Biochemist: The target is a putative pre-16S rRNA nuclease, and its site mixes greasy side chains with charged and polar ones. How does a binder cover that surface without leaving polar groups stripped of water and short of partners?

The target sequence is: MQRKARRSRRHRLPTSRSGCVRVLAVDPGSRRVGLAVSDPTGTIAQPLATIPAEPRETLAERLAAMAKAKEAARIVVGLPRRMDGTFGPEAKAARDLADAIRHASGLPVELVDERLTTAAAERSLLAAGMRREKRRANIDRVAAALLLQSHLDSRRV

The starting minibinder is: QSRHLSAKTVRDYTAMMEKFMDENEENDDVDEVMDRMFAKNLQFAQENGISSSQQRELLELLLPFVIRYLERQERRRQ

A model of the two together, with the target as the first chain:
Amino acid sequence: MQRKARRSRRHRLPTSRSGCVRVLAVDPGSRRVGLAVSDPTGTIAQPLATIPAEPRETLAERLAAMAKAKEAARIVVGLPRRMDGTFGPEAKAARDLADAIRHASGLPVELVDERLTTAAAERSLLAAGMRREKRRANIDRVAAALLLQSHLDSRRV
Amino acid sequence: QSRHLSAKTVRDYTAMMEKFMDENEENDDVDEVMDRMFAKNLQFAQENGISSSQQRELLELLLPFVIRYLERQERRRQ
């Protein structure tokens, strides 16, 4: 059981921040994790960062710390698909990571299926041509933002 | 329908990003350029009242510019 990082004194700010529903998106990969974040109203997604997936044993805590630093109200984790559109071992790893993040952060975590997003299509095409990890890391940030934006769009009424 | 960007908005975004690419042609700091590019995207969305559904299309327009900059950096290292 991992010990959650303690909240800073700034989390004791007045509750005048009601209505802040910022969402952090986590797009897990085998070597890198792409991150995106929404605005405080949960409407507009923006690329944020890419962090190493390893060491795996600290990943959930590192992501929980990121969610805390960004004052996210909830987290979404992408369910990656293989190039043929099916779920594979990567999807199981994403489910396990979502559970670990939920435990480490105490925040709601939702899994988001990538099957109908343009992020999945763009990632598949780009993966075929990519040669450098830094190039992939920056593309991963945009892919995370596309995943998050599609999720935010699907939740609007 | 507010789900799609207008042709004018696409044209304005493209012109802005082309200018950004030119201004950063010699900037080798990949992380700085990426952060600035993403900030430009957000600023454009805010200034133009881009809806959530339109933001997805805007992010799709952003991606080719990201790739183009990164490919340019790869060629310079070779």

Structural biologist: The binder lays its second and third helices across the site. Every structure here, and every gain, loss or lack of effect, is a computational estimate rather than a measurement.

Biochemist: Trial 1 makes D31E, S52Y and L63D in the binder. D31 touches target K134, S52 meets target T43, Q149 and D153, and L63 rests on target E122 and V142. Is binding worse or better?

Structural biologist: Far worse, by prediction, and no reliable pose emerges. A carboxylate beside target V142 or a bulky ring at binder position 52 could be costly, but the changes cannot be separated. The start remains the current lead.

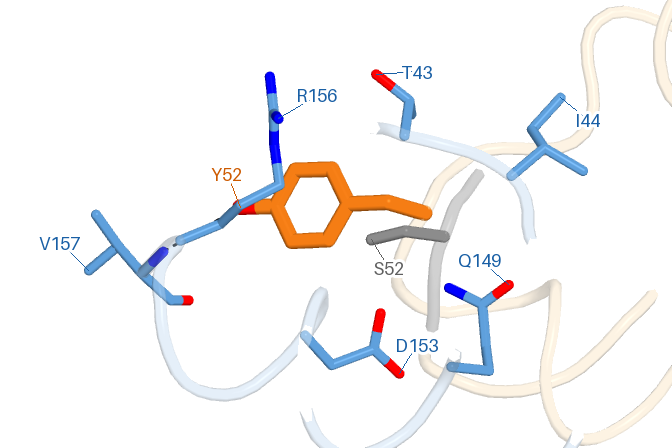
Binder S52Y near target T43, Q149 and D153, with the old side chain gray, the new one orange and target residues blue. The close-ups each come from a single predicted structure, whose polar contacts are dashed; the text counts only contacts that most of the models share.

Biochemist: Trial 2 pairs N41H in helix 2 with S51F in a loop. The originals only graze target Q46 and I44, respectively. Does the pair reduce binding?

Structural biologist: Yes, predicted binding falls, so both are dropped. The pose is uncertain, and such faint original contacts do not explain the loss.

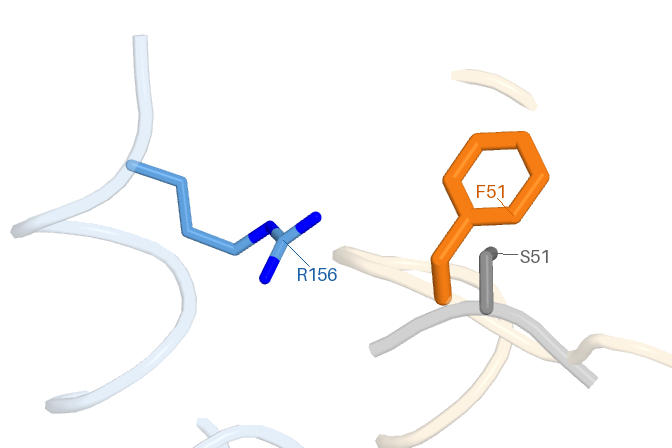
Binder S51F with target R156.

Biochemist: Trial 3 is L42G, removing a helix 2 side chain that leans on target Q46. Does the binder stick better?

Structural biologist: No, modelled binding stays roughly where it was, and the current lead stands. Glycine hardly reaches Q46, suggesting that the leucine contact is dispensable.

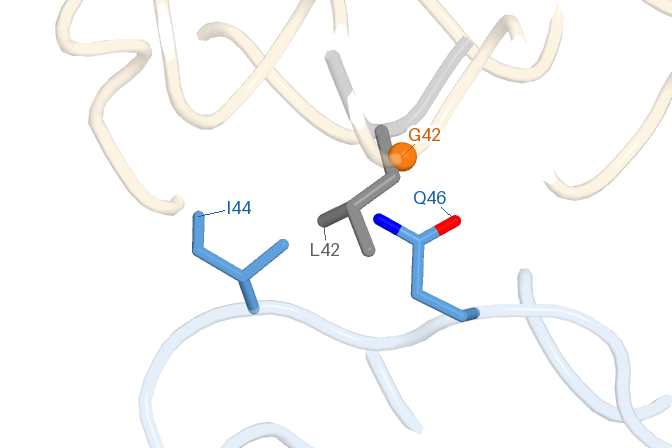
Binder L42G with target I44 and Q46.

Biochemist: Trial 4 is Q55V in helix 3. Q55 lies against target I44 and Q149 and hydrogen-bonds to the backbone of target A45. With valine, would binding get stronger?

Structural biologist: No, it is predicted to weaken, so Q55 stays. There is no dependable pose, but valine's side chain cannot make that hydrogen bond, a plausible cause.

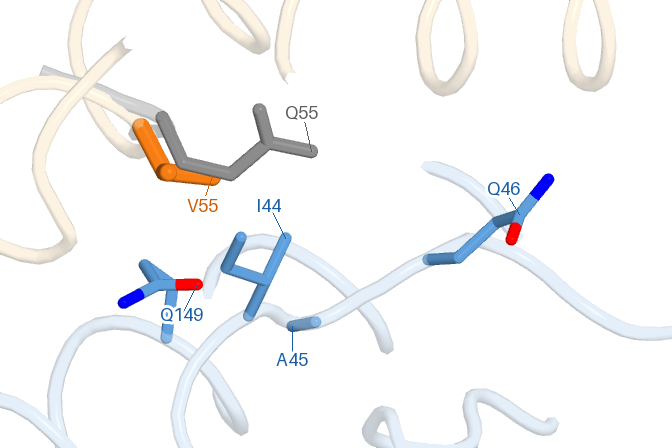
Binder Q55V among target I44, A45, Q46 and Q149.

Biochemist: Trial 5 changes the binder's own A45, in helix 2, which has no steady contact. Is binding worse or better with A45V?

Structural biologist: Better, in the prediction. Valine reaches target I44, probably burying more nonpolar surface, and binder E74 gains a salt bridge to target R131. A45V enters the current lead.

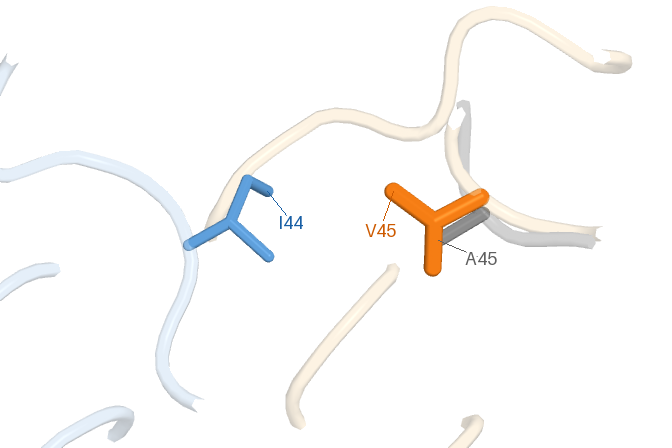
Binder A45V beside target I44.

Biochemist: Trial 6 puts R56S, L63Y and Q73K in helix 3. R56 touches target Q149 and S150 and pairs with D153, L63 meets target V142, and Q73 has a backbone hydrogen bond with target R135. Does this set reduce binding?

Structural biologist: Yes, computed binding drops sharply, and the set is discarded. S56 hydrogen-bonds to D153 in place of the salt bridge, K73 keeps the backbone bond, and Y63 spreads over target A119, E122, R123, I139 and V142. Binder E74 also loses its salt bridge. Tyrosine may fit poorly despite its wider reach, but no single cause is isolated.

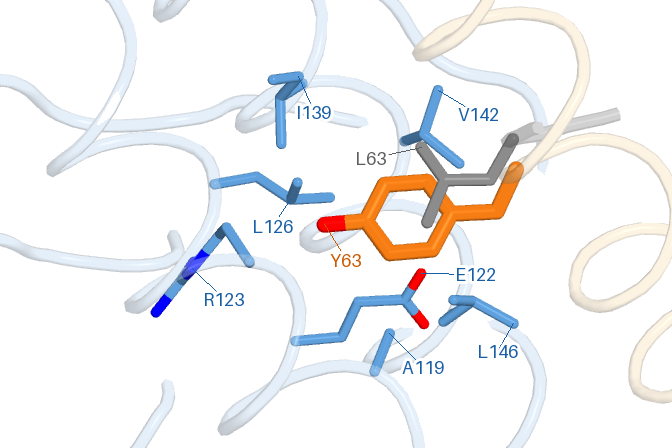
Binder L63Y among target A119, E122, R123, I139 and V142.

Biochemist: Trial 7 is Q55N, shortening the amide side chain that meets target I44, A45 and Q149. Does the binder hold on better?

Structural biologist: Yes, predicted binding improves, and Q55N is kept. Asparagine preserves those contacts and adds a hydrogen bond to Q149, while binder N41 gains one to target Q46 and some nearby contacts lapse. Given the valine result, this spot seems to favor a well-placed amide.

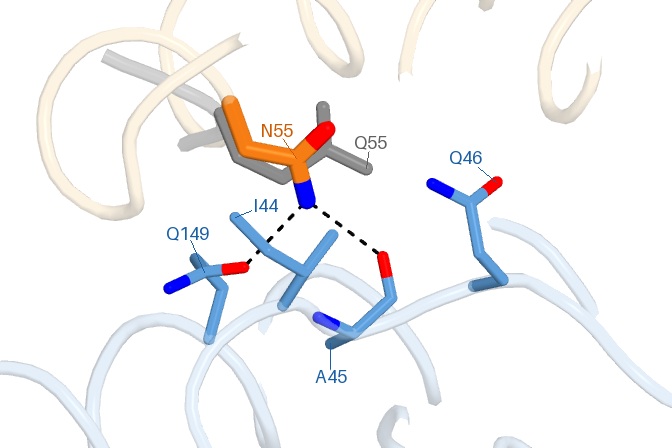
Binder Q55N among target I44, A45, Q46 and Q149.

Biochemist: Trial 8 combines N27A, at a loop position without steady contact, and L42G, where leucine still touches target Q46. With both, would binding get stronger?

Structural biologist: Yes, it is expected to strengthen, and both join the current lead. A27 makes no steady contact and G42 only skims Q46, but binder D31 now hydrogen-bonds to target N138, and binder L63 reaches target A121. The effect may be indirect. L42G alone is neutral in the starting design, but that does not establish N27A as the cause here.

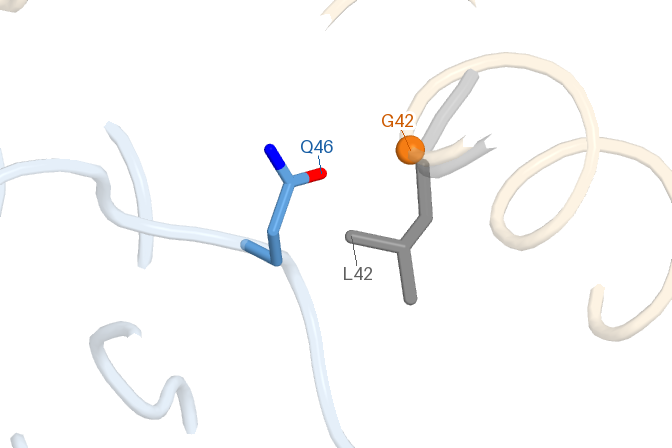
Binder L42G beside target Q46.

Biochemist: Trial 9 is F38L in helix 2, where the ring sits against target P47, R141 and V142. Does it reduce binding?

Structural biologist: Yes, the predicted loss is large, so F38 stays. Leucine keeps P47 and R141 but misses V142, and the bond to target N138 disappears. The broad ring apparently spans this patch as leucine cannot.

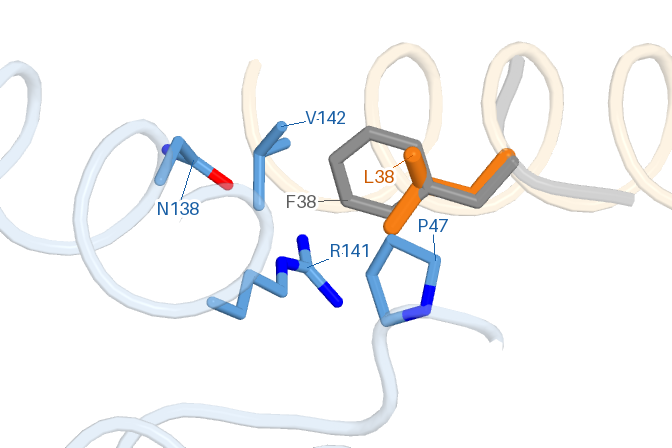
Binder F38L with target P47, N138, R141 and V142.

Biochemist: Trial 10 is M34Y, one helical turn away, where methionine rests on target N138. Does the binder stick better?

Structural biologist: No, modelled binding is far worse, and M34 stays. Tyrosine still touches N138, but binder D31 and S52 lose their hydrogen bonds to target N138 and D153. Perhaps the rigid ring disturbs a fit that flexible methionine allows.

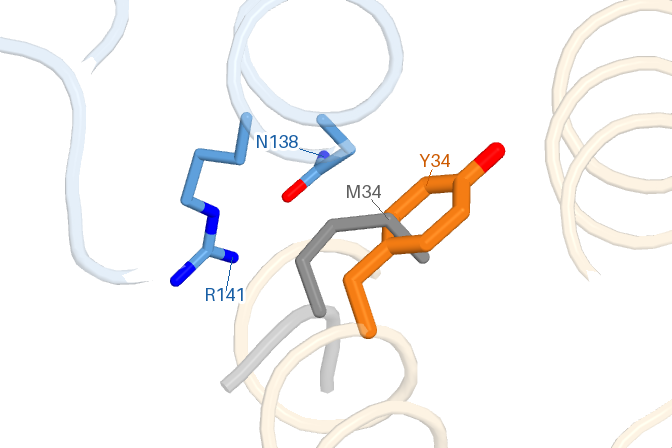
Binder M34Y with target N138 and R141.

Biochemist: Trial 11 makes D35S, N41S and R77K. D35 forms a salt bridge with target R141, N41 now has no steady partner, and R77 lies near the like-charged target K134. Would binding get stronger?

Structural biologist: No, it is predicted to weaken greatly, and none is kept. The new residues make no steady contacts, the pose shifts, and binder D31 and M34 leave target N138. Losing the salt bridge is the likeliest reason, though D35S is not tested alone.

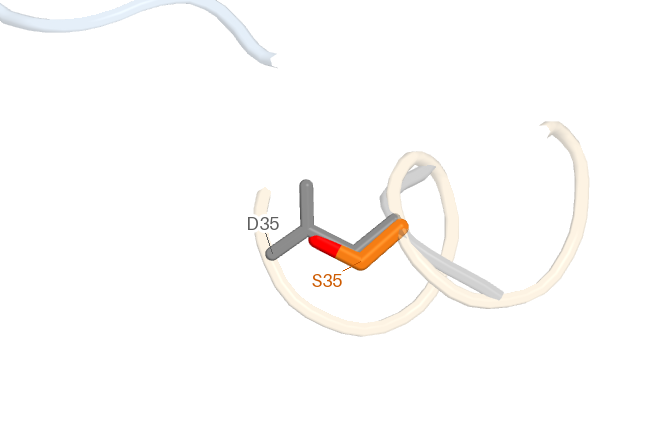
Binder D35S, with the old binder laid onto the new pose and no target residue close enough to draw.

Biochemist: Trial 12 brings I67M and R77D to helix 3. I67 touches target S124, A128 and I139, and R77 is still near target K134. Is binding worse or better?

Structural biologist: Neither; the estimate is about unchanged, and the current lead stands. M67 keeps only I139, while D77 forms salt bridges with target R132 and R135. Gains and losses may cancel, or ion pairs near the helix end may be worth little in water.

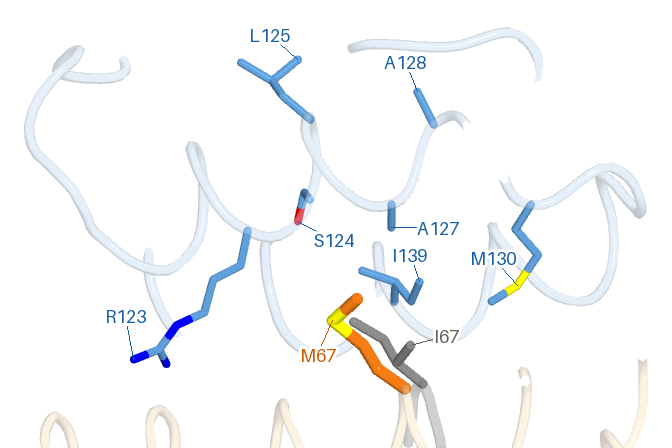
Binder I67M near target S124, A128 and I139.

Biochemist: Trial 13 makes L59K and E74F on the same helix. L59 nestles against target P47, A145 and L146, while E74 currently lacks a steady contact. Do they reduce binding?

Structural biologist: Yes, severely in the prediction, with no trustworthy pose, so both are dropped. Burying lysine's charge in that nonpolar patch is probably expensive, although E74F may contribute.

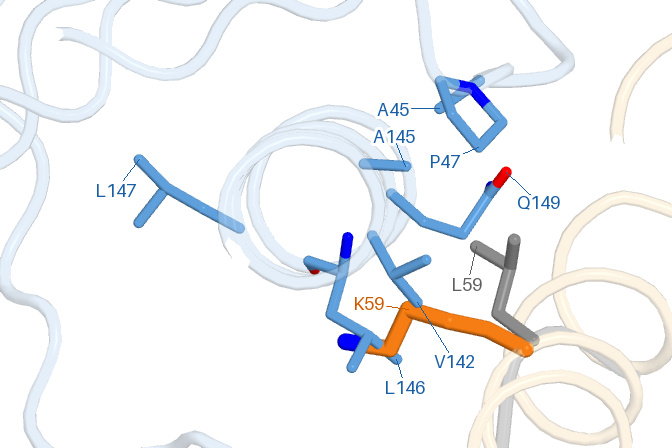
Binder L59K, laid onto the earlier design's pose, near target P47, A145 and L146.

Biochemist: Trial 14 is F38D, replacing the ring that covers target P47, R141 and V142 with an acid. Does the binder grip better?

Structural biologist: No, computed binding is worse, and F38 stays. Aspartate touches P47 and forms a salt bridge with R141 but, like leucine, misses V142. The charge pair may explain why the loss is milder than with leucine.

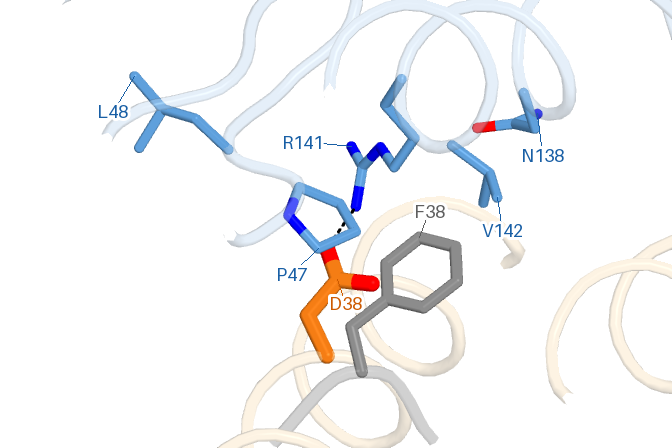
Binder F38D with target P47, R141 and V142.

Biochemist: Trial 15 combines N41H, S52G and R56F. N41 has no steady contact, S52 meets target T43, Q149 and D153, and R56 now lies on target T118. Would binding get stronger?

Structural biologist: Yes, predicted binding strengthens, and all three enter the current lead. F56 settles against target L146, Q149 and S150, G52 keeps only the backbone hydrogen bond with Q149, and H41 brushes target Q46. Aromatic packing plausibly outweighs the lost contacts with T118, but this trial cannot assign the credit.

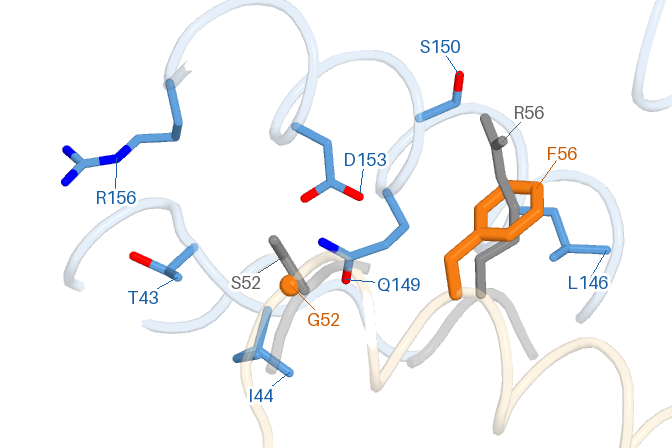
Binder R56F and S52G near target T43, L146, Q149, S150 and D153.

Biochemist: Trial 16 reverts that histidine at the edge of target Q46. Is binding worse or better with H41N?

Structural biologist: Neither, by prediction, so H41 stays. Asparagine makes no steady contact. This suggests that the previous gain comes from S52G, R56F or both.

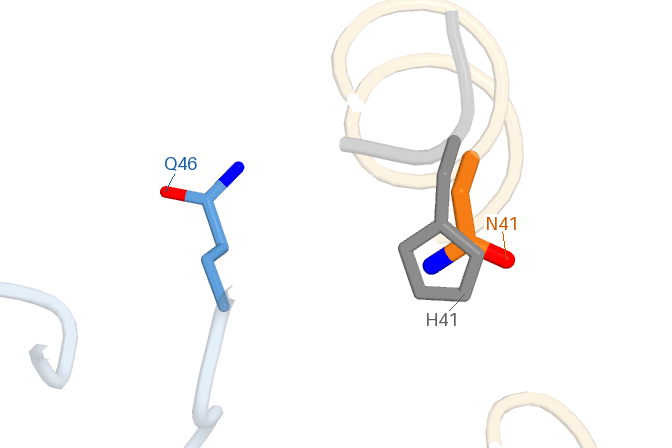
Binder H41N beside target Q46.

Biochemist: Trial 17 makes H4F and S51T in loops and K40L in helix 2. Only S51 meets the target, faintly, at I44. Do they reduce binding?

Structural biologist: No, modelled binding holds, and the current lead is unchanged. T51 still just grazes I44, and the others have no steady partners, which probably explains it. A new salt bridge from binder E71 to target R135 brings no evident gain.

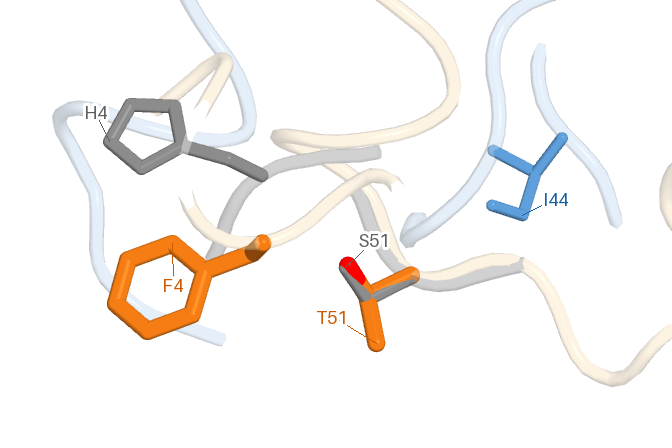
Binder S51T and H4F, with target I44.

Biochemist: Trial 18 is V30A, at a helix 2 position with no steady contact. Does the binder stick better?

Structural biologist: No, expected binding stays about level, and V30 is retained. Alanine has no steady contact either, so the trimmed methyl groups seem to matter little.

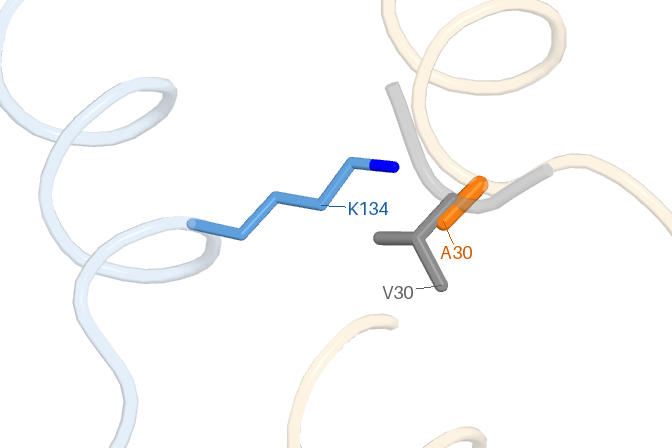
Binder V30A with target K134.

Biochemist: Trial 19 is I67Y, where isoleucine now touches only target I139. With tyrosine, would binding get stronger?

Structural biologist: No, it is predicted to stay about the same, so I67 remains. Tyrosine keeps I139, and binder V66 reaches it too. As with methionine, maintaining that contact may be enough.

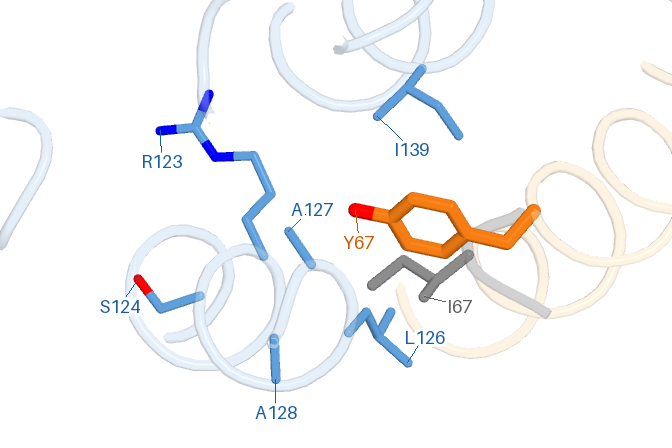
Binder I67Y near target S124, L126, A128 and I139.

Biochemist: Which design comes out best overall?

Structural biologist: The one from trial 15, carrying N27A, N41H, L42G, A45V, S52G, Q55N and R56F. Its predicted binding is far better than the start's, and its interface is modelled with confidence.

Its sequence is: QSRHLSAKTVRDYTAMMEKFMDENEEADDVDEVMDRMFAKHGQFVQENGISGSQNFELLELLLPFVIRYLERQERRRQ

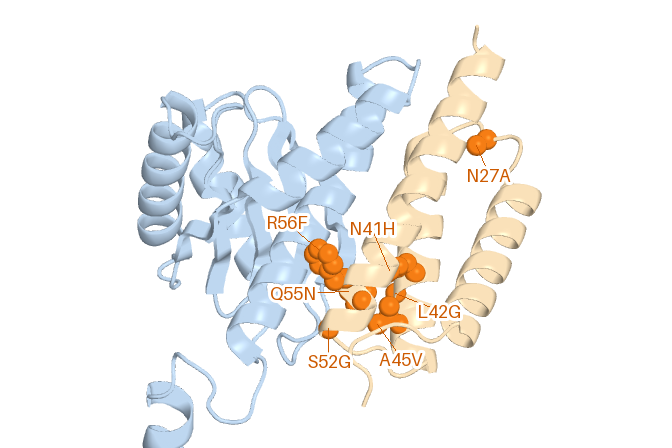
The whole final complex, with the target pale blue, the binder pale orange and side chains that differ from the start as orange spheres.

Biochemist: What does this target want from a binder?

Structural biologist: The predictions favor a nonpolar core with a few precisely placed polar groups. On binder helix 2, that means phenylalanine at 38 across target P47, R141 and V142, valine at 45 against target I44, flexible methionine at 34, and probably an acid at 35 for target R141. On helix 3, they favor asparagine at 55 for target A45 and Q149. Less certainly, because the changes come in groups, they favor leucines at 59 and 63, and phenylalanine at 56 together with glycine at 52.

Binder positions 30, 41, 42 and 67 tolerate some variation, and extra salt bridges near the end of helix 3 bring no clear benefit. The predictions argue against leucine or aspartate at 38, tyrosine at 34 and valine at 55, and probably against removing the acid at 35, enlarging 63 or placing charge at 59 or 63.